Student: The target is a bacterial glycosyltransferase 2-like domain-containing protein: MKKGKVLVIIPAYNEVGSVGKVVKEIRSHYPQIDTLVVNDGSPDLTSEKARASGAIVLDLPFNFGIGGAMQTGYKYAHEKGYGLAIRVDGDGQHDPKRNR

The starting nanobody, numbered sequentially along the chain, is: DVQLVESGGGSVQAGGSLRLSCAASGKTLRDLIVGWFRQAPGKEREGVAAGIFSIDVTYYADSVKGRFTVSLDNAENTVYLQMNSLKPEDTALYYCAADDFDDSSSALRGEMAYWGQGTQVTVSS

Structure prediction before any mutation:
Amino acid sequence: MKKGKVLVIIPAYNEVGSVGKVVKEIRSHYPQIDTLVVNDGSPDLTSEKARASGAIVLDLPFNFGIGGAMQTGYKYAHEKGYGLAIRVDGDGQHDPKRNR
Amino acid sequence: DVQLVESGGGSVQAGGSLRLSCAASGKTLRDLIVGWFRQAPGKEREGVAAGIFSIDVTYYADSVKGRFTVSLDNAENTVYLQMNSLKPEDTALYYCAADDFDDSSSALRGEMAYWGQGTQVTVSS
């Protein structure tokens, strides 16, 4: 079997205060899994914070909304050959859905 | 160095159509994040449509969804905005903008890295 790469997708808008923690927690629990932050046109430093925490970051040109950000993340996962993509919210207020 | 040149603006009656073009040099648009923005007098600039063609993503603001289509001609290194069923509220200066896909600095500056000069669209009732 071709190794199924897994991608965690974090849609983020104005999450400079929380995105770093979320990325670091995912990476600590799942060190073999890539994390993609889809920066949904944030006016703050969400993108820089996410990159500094070890995420791959895709900067959208303006706010698509969570549906558009997630669709972009799934398309990225498909194009880059990931076999599984998992949404995790970037606000730090929710458990990752996969981990429930 | 990336240059973006818009064309295709003009005046049209409500219900009409226009196609804007954004020709690029310096980098291949397929490898960039491409956005169309517009700014009406007295309003802030707003995103209208976007294309990330390397991953087959297009997106449209609600106000234009179903009426506008963004597309890429990779051979001509040109992105188009086809605008149908135009309304007076679509009157604005339209900009093409682009940013690098993997290493964008726009988050630090709060905007896209490369901008065209703009092309005027005027829709009369």

Tutor: All the structures and outcomes here are computed predictions, and none reflects a measured affinity.

Student: What happens with D99I, D102E and E111G together in CDR3?

Tutor: The predicted effect is positive, and this mutant becomes the template. D99 has no stable contact, whereas I99 lies against target P61, a good partner for a nonpolar side chain. D102 only grazes target R51 and V57, while the longer E102 reaches target Y76. Position 111 makes no lasting contact either way. The added packing may explain the gain, but no single mutation can take the credit.

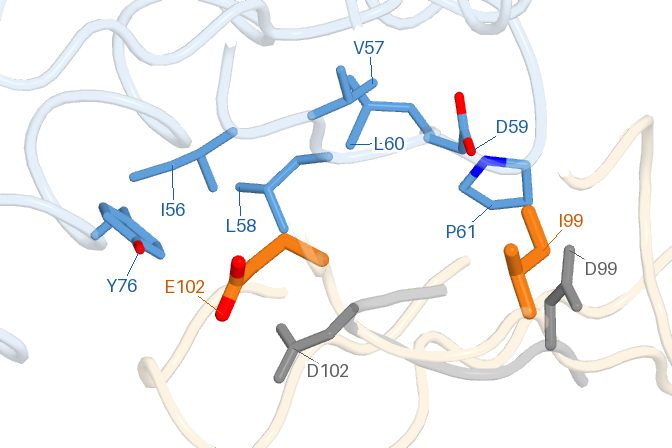
D102E and D99I near target L58, P61 and Y76, with old side chains gray, new ones orange and target residues blue. Only one of the repeated predictions is pictured each time, with dashes for its possible hydrogen bonds; only those that persist from model to model count as bonds in the text.

Student: What about I52T in CDR2 with E102V?

Tutor: This pair is predicted to be very damaging. In the template, I52 lightly brushes target L60 and T72, and E102 rests on target Y76. The mutant has no reliable placement, so its contacts are unknown. Either the more polar threonine or the short, uncharged valine could be responsible.

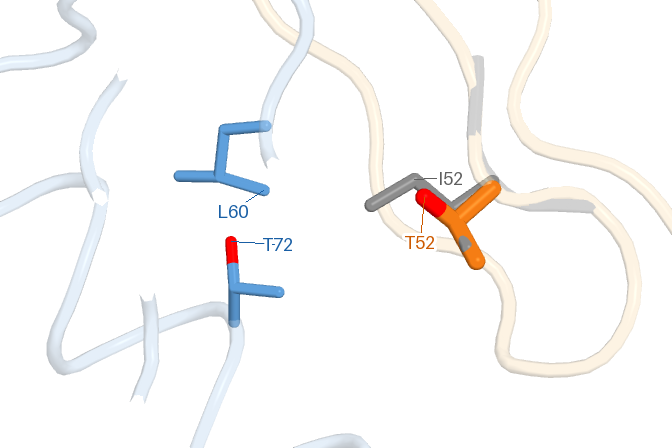
I52T near target L60 and T72, with the mutant laid onto the template's pose.

Student: And A50V with V57F, both in CDR2?

Tutor: The predicted effect is strongly negative. A50 sits against target F62 and F64, but V50 keeps only F64. Binder V57 lies on target T72 and K75, while F57 meets Q71 instead, and the nanobody shifts position. The larger side chains may not fit the original arrangement.

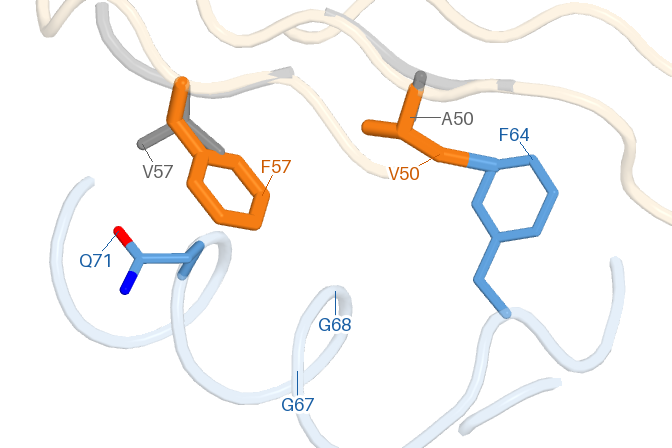
V57F and A50V near target F64 and Q71, with the old binder laid onto the new pose.

Student: How do F101L and S106R fare in CDR3?

Tutor: They are predicted to be advantageous, and both enter the template. F101 touches target L58 and Y76, whereas L101 keeps just L58, a natural hydrophobic match. Neither S106 nor R106 holds a contact. These contacts don't explain the gain, though they suggest that position 101 needs no aromatic ring.

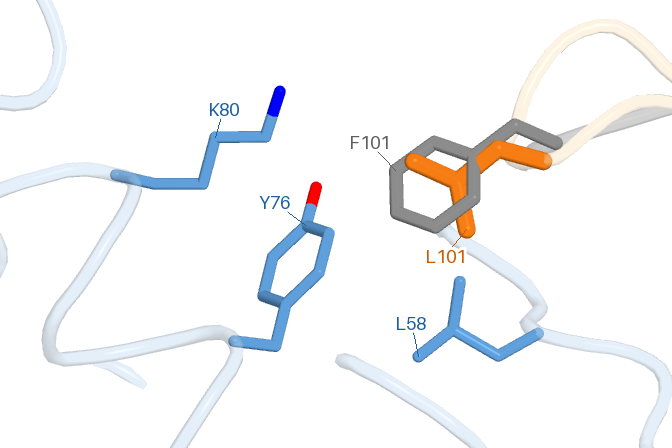
F101L beside target L58, Y76 and K80.

Student: Suppose we combine I33R in CDR1 with I52T and D56Q in CDR2.

Tutor: The predicted effect is severely negative. In the template, I33 covers target P61, I52 skims target L60 and T72, and D56 forms a salt bridge and a backbone hydrogen bond with target K75. No dependable pose emerges for the mutant. Putting a charge beside the proline or removing the lysine's acidic partner could hurt, as could I52T, which recurs here.

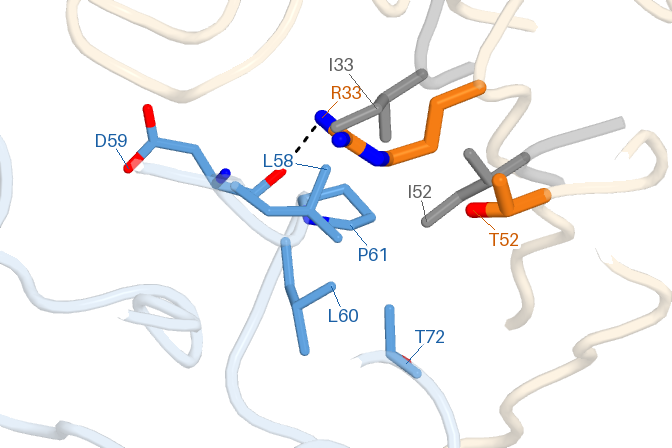
I33R and I52T near target L60, P61 and T72.

Student: What if D56Q is paired with M112Y in CDR3?

Tutor: That is predicted to be damaging. Q56 hardly reaches target K75, losing both the salt bridge and the hydrogen bond of D56. Y112 lies on target P61 just as M112 does. Since neutral glutamine cannot form an ion pair, D56Q is the likelier cause, although it isn't isolated.

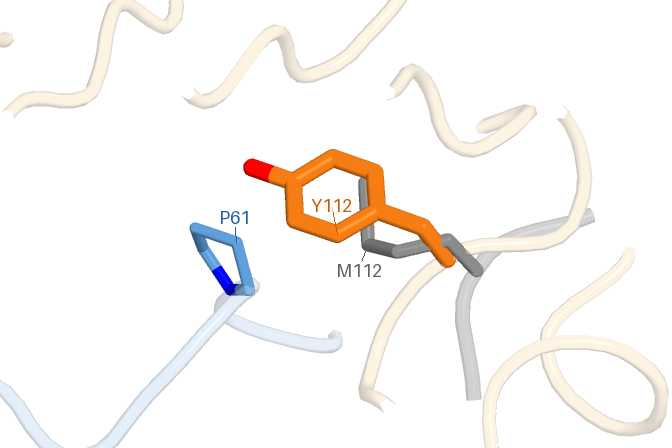
M112Y beside target P61.

Student: What comes of G35V in CDR1 with S54N in CDR2?

Tutor: The pair is predicted to be highly damaging. G35 is just within reach of target P61, and S54 of target E79, but the mutant cannot be placed with confidence. Glycine has no side chain, so valine might crowd the proline or disturb the nanobody's own packing.

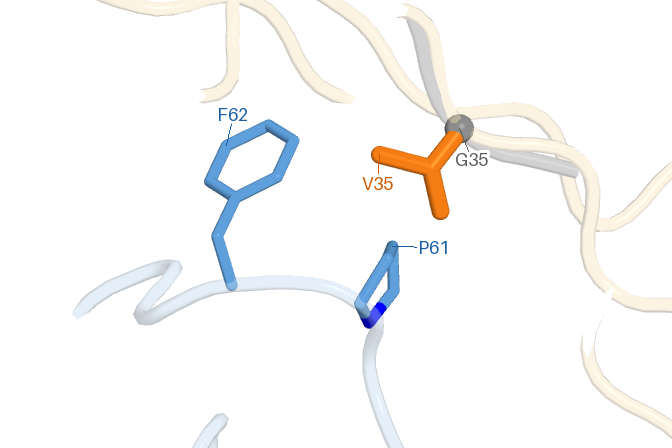
G35V near target P61 and F62, with the mutant laid onto the template's pose.

Student: How about A50F and I55M?

Tutor: Their predicted effect is strongly negative. F50 adds target L60 to the P61, F62 and F64 that A50 now touches. M55 adds target K75 to the Y76 and E79 contacts of I55. However, binder V57 loses target T72. As with A50V, extra bulk may unsettle the neighboring fit, so touching more residues need not help.

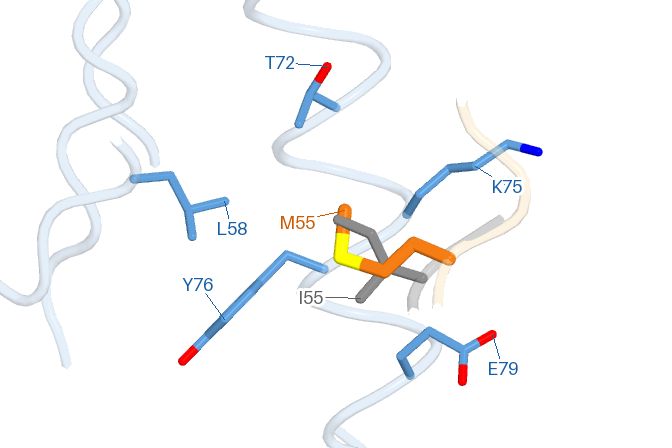
I55M near target K75, Y76 and E79.

Student: And G35L with A107R in CDR3?

Tutor: A large negative effect is predicted. G35 only skirts target P61, A107 has no stable contact, and the mutant's placement is too uncertain to interpret. Alongside G35V, this suggests little room at position 35, though each comes with another mutation.

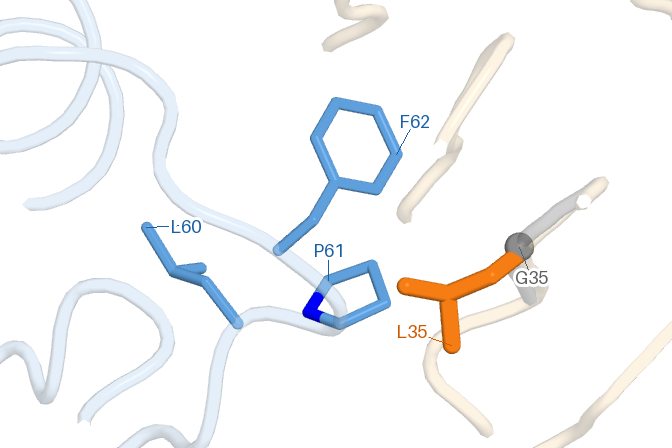
G35L near target L60, P61 and F62, with the mutant laid onto the template's pose.

Student: What do S54D and A107V do?

Tutor: Together they are predicted to be damaging. S54 grazes target E79, whereas D54 forms a salt bridge with target K80. V107 just reaches target E48, where alanine holds no contact. The contacts don't account for the loss, although repulsion from nearby E79 could offset the new bridge.

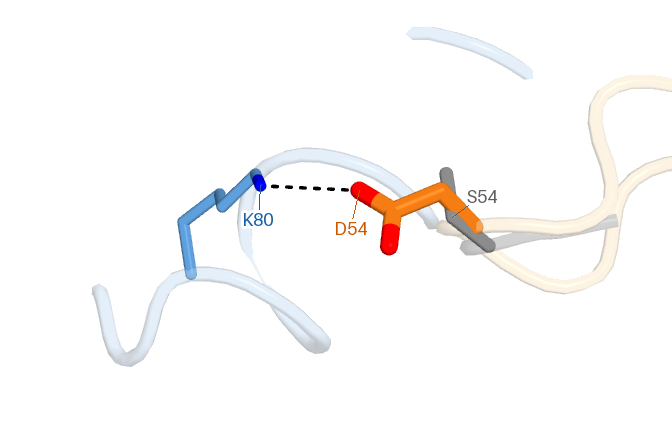
S54D beside target K80.

Student: What about L108P alone, in CDR3?

Tutor: This mutation is predicted to be advantageous and is carried forward. L108 has no persistent contact in the current template, and P108 only brushes target E48 and R51. That seems too little to explain the gain. Proline restricts the backbone, so it may steady a useful loop shape.

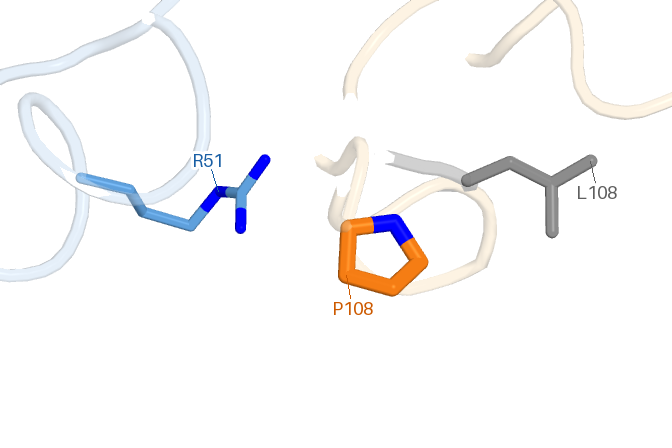
L108P near target R51, with the old binder laid onto the new pose.

Student: What does E102R do?

Tutor: Its predicted effect is sharply negative. In this template, E102 lies against target Y76, hydrogen-bonds to it and forms a salt bridge with target K80. R102 keeps none of this. A carboxylate can accept the tyrosine's hydrogen bond and attract the lysine, whereas arginine is a donor and would likely be repelled by K80.

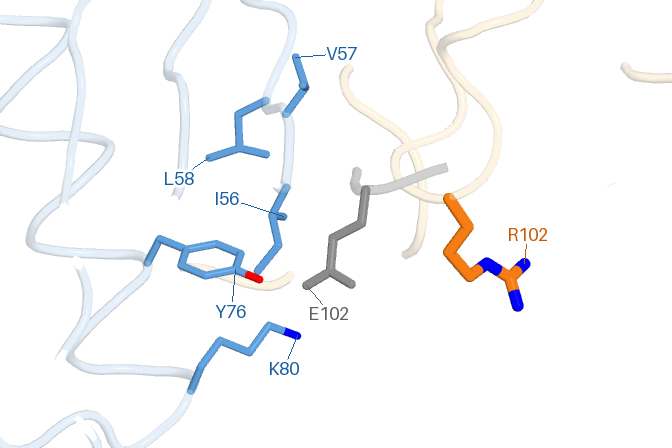
E102R near target L58, Y76 and K80.

Student: And E102Y together with S104D in CDR3?

Tutor: They are predicted to be very damaging. Y102 gives up the glutamate's interactions with target Y76 and K80 and finds no stable replacement. S104 lightly touches target R51, but D104 makes no lasting contact despite its complementary charge. Losing the glutamate plausibly matters, though S104D may contribute.

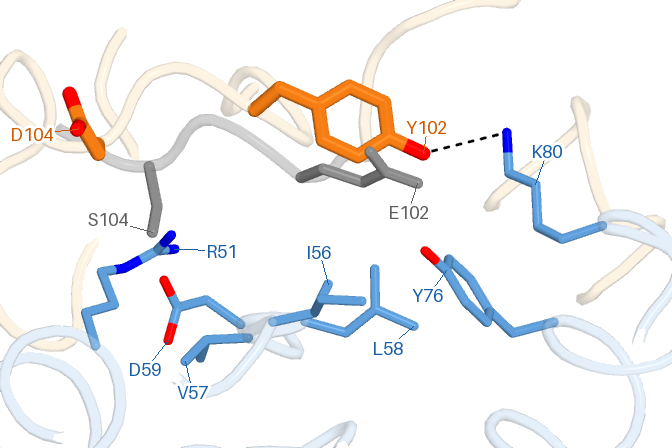
E102Y and S104D near target R51, D59, Y76 and K80.

Student: How does Y59G in CDR2 fare?

Tutor: The predicted effect is negative. Binder Y59 lies against target F62 and F64 and hydrogen-bonds to the F64 backbone. G59 scarcely touches either, and the nanobody's framework residue F37 also loses F62. Removing the side chain probably leaves this aromatic patch poorly covered.

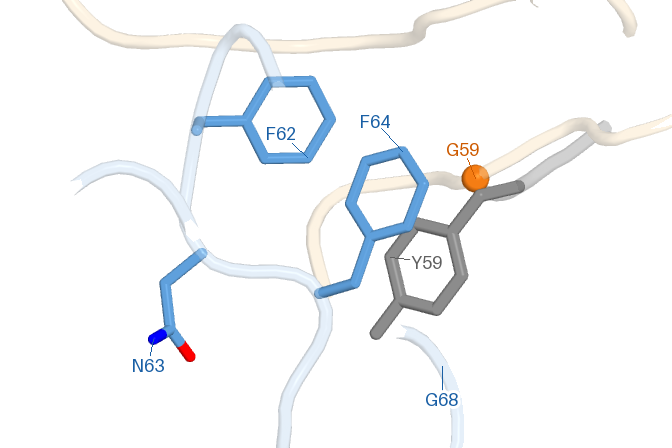
Y59G near target F62 and F64.

Student: What happens with E102W?

Tutor: It is predicted to be severely damaging. W102 rests on target L58 and Y76, but the glutamate's hydrogen bond to Y76 and salt bridge to K80 disappear. Binder L101 also loses target L58. The large ring seems to displace its neighbor without making up for the polar interactions.

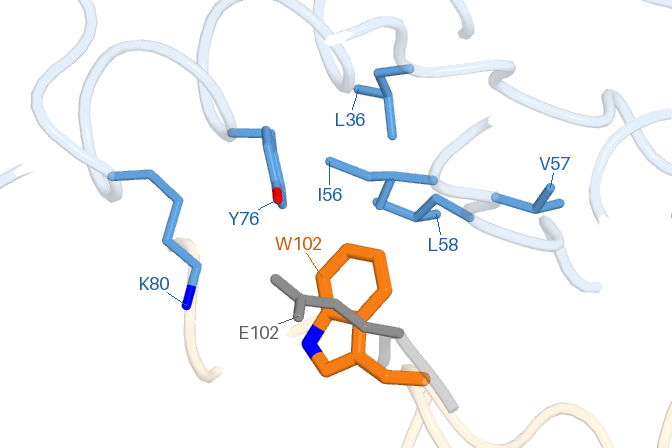
E102W near target L58, Y76 and K80.

Student: What about Y59N with I99H?

Tutor: The predicted effect is positive, making this the new template. Binder N59 keeps contact with target F64 but gives up F62 and the backbone hydrogen bond. I99 by now only grazes target D59, whereas H99 lies against it and hydrogen-bonds to its backbone. Elsewhere, binder R109 gains a backbone hydrogen bond with target E48, while F37 loses target F62 and E102 loses its bridge to target K80. The new CDR3 hydrogen bonds may outweigh these losses, but neither mutation is isolated.

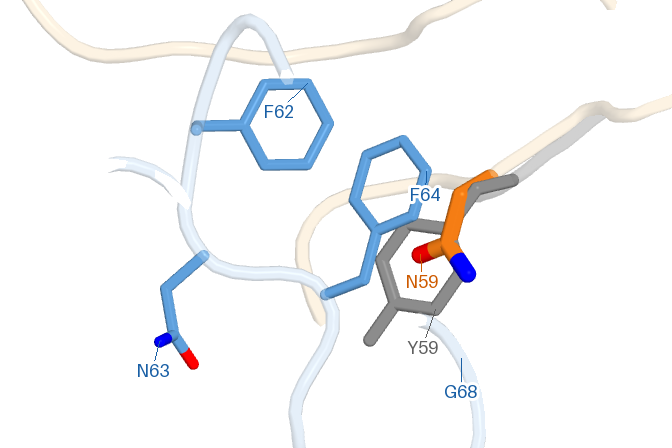
Y59N near target F62 and F64.

Student: And R30Y in CDR1, combined with N59Y and E102D?

Tutor: This mutant is predicted to be highly damaging. Position 30 has no stable contact before or after. Y59 regains target F62 and the hydrogen bond to F64, and binder F37 recovers F62. However, E102 touches target I56 and hydrogen-bonds to target Y76, while D102 merely brushes target R51. Binder R109 also loses its bond to target E48. Aspartate may be too short for this site, even with the same charge.

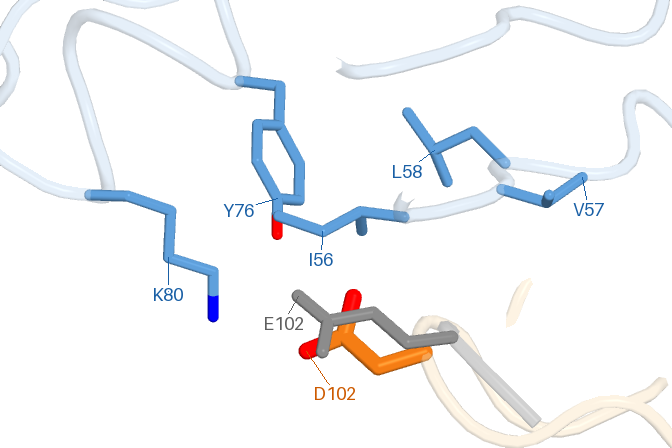
E102D near target I56, Y76 and K80.

Student: Which design comes out best overall?

Tutor: The template carrying Y59N, D99H, F101L, D102E, S106R, L108P and E111G has a confidently modelled interface and a large predicted advantage over the start: DVQLVESGGGSVQAGGSLRLSCAASGKTLRDLIVGWFRQAPGKEREGVAAGIFSIDVTNYADSVKGRFTVSLDNAENTVYLQMNSLKPEDTALYYCAAHDLEDSSRAPRGGMAYWGQGTQVTVSS

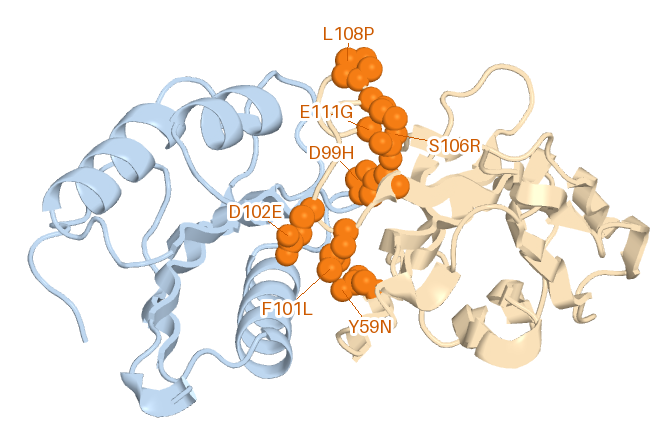
The final complex, with the target pale blue, the binder pale orange and side chains that differ from the start as orange spheres.

Student: So what does this target want from a binder?

Tutor: The predictions favor close-fitting, largely nonpolar cover for the target's P61, F62 and F64 loop. Binder I33, F37 and M112 meet P61, and the small A50 touches all three. Position 59 seems to need a side chain against F64, with asparagine sufficient alongside H99.

Along the target's helix, they favor hydrophobic I55 against K75, Y76 and E79, compact V57 against T72 and K75, and acidic D56 paired with K75.

In CDR3, they favor leucine at 101 on target L58, and glutamate at 102, long enough to hydrogen-bond to target Y76, with or without the K80 bridge. Polar groups complete the interface: H99 bonds to the backbone of target D59, S104 to target R51 and D59, and R109 to target P43 and E48 through backbone atoms. Proline is preferred at 108, possibly for loop shape.

The clearest things to avoid are arginine or tryptophan at 102 and glycine at 59. With less certainty, because those mutations come in combinations, the predictions also disfavor bulk at 35, 50 and 57, threonine at 52 and loss of the charge at 56.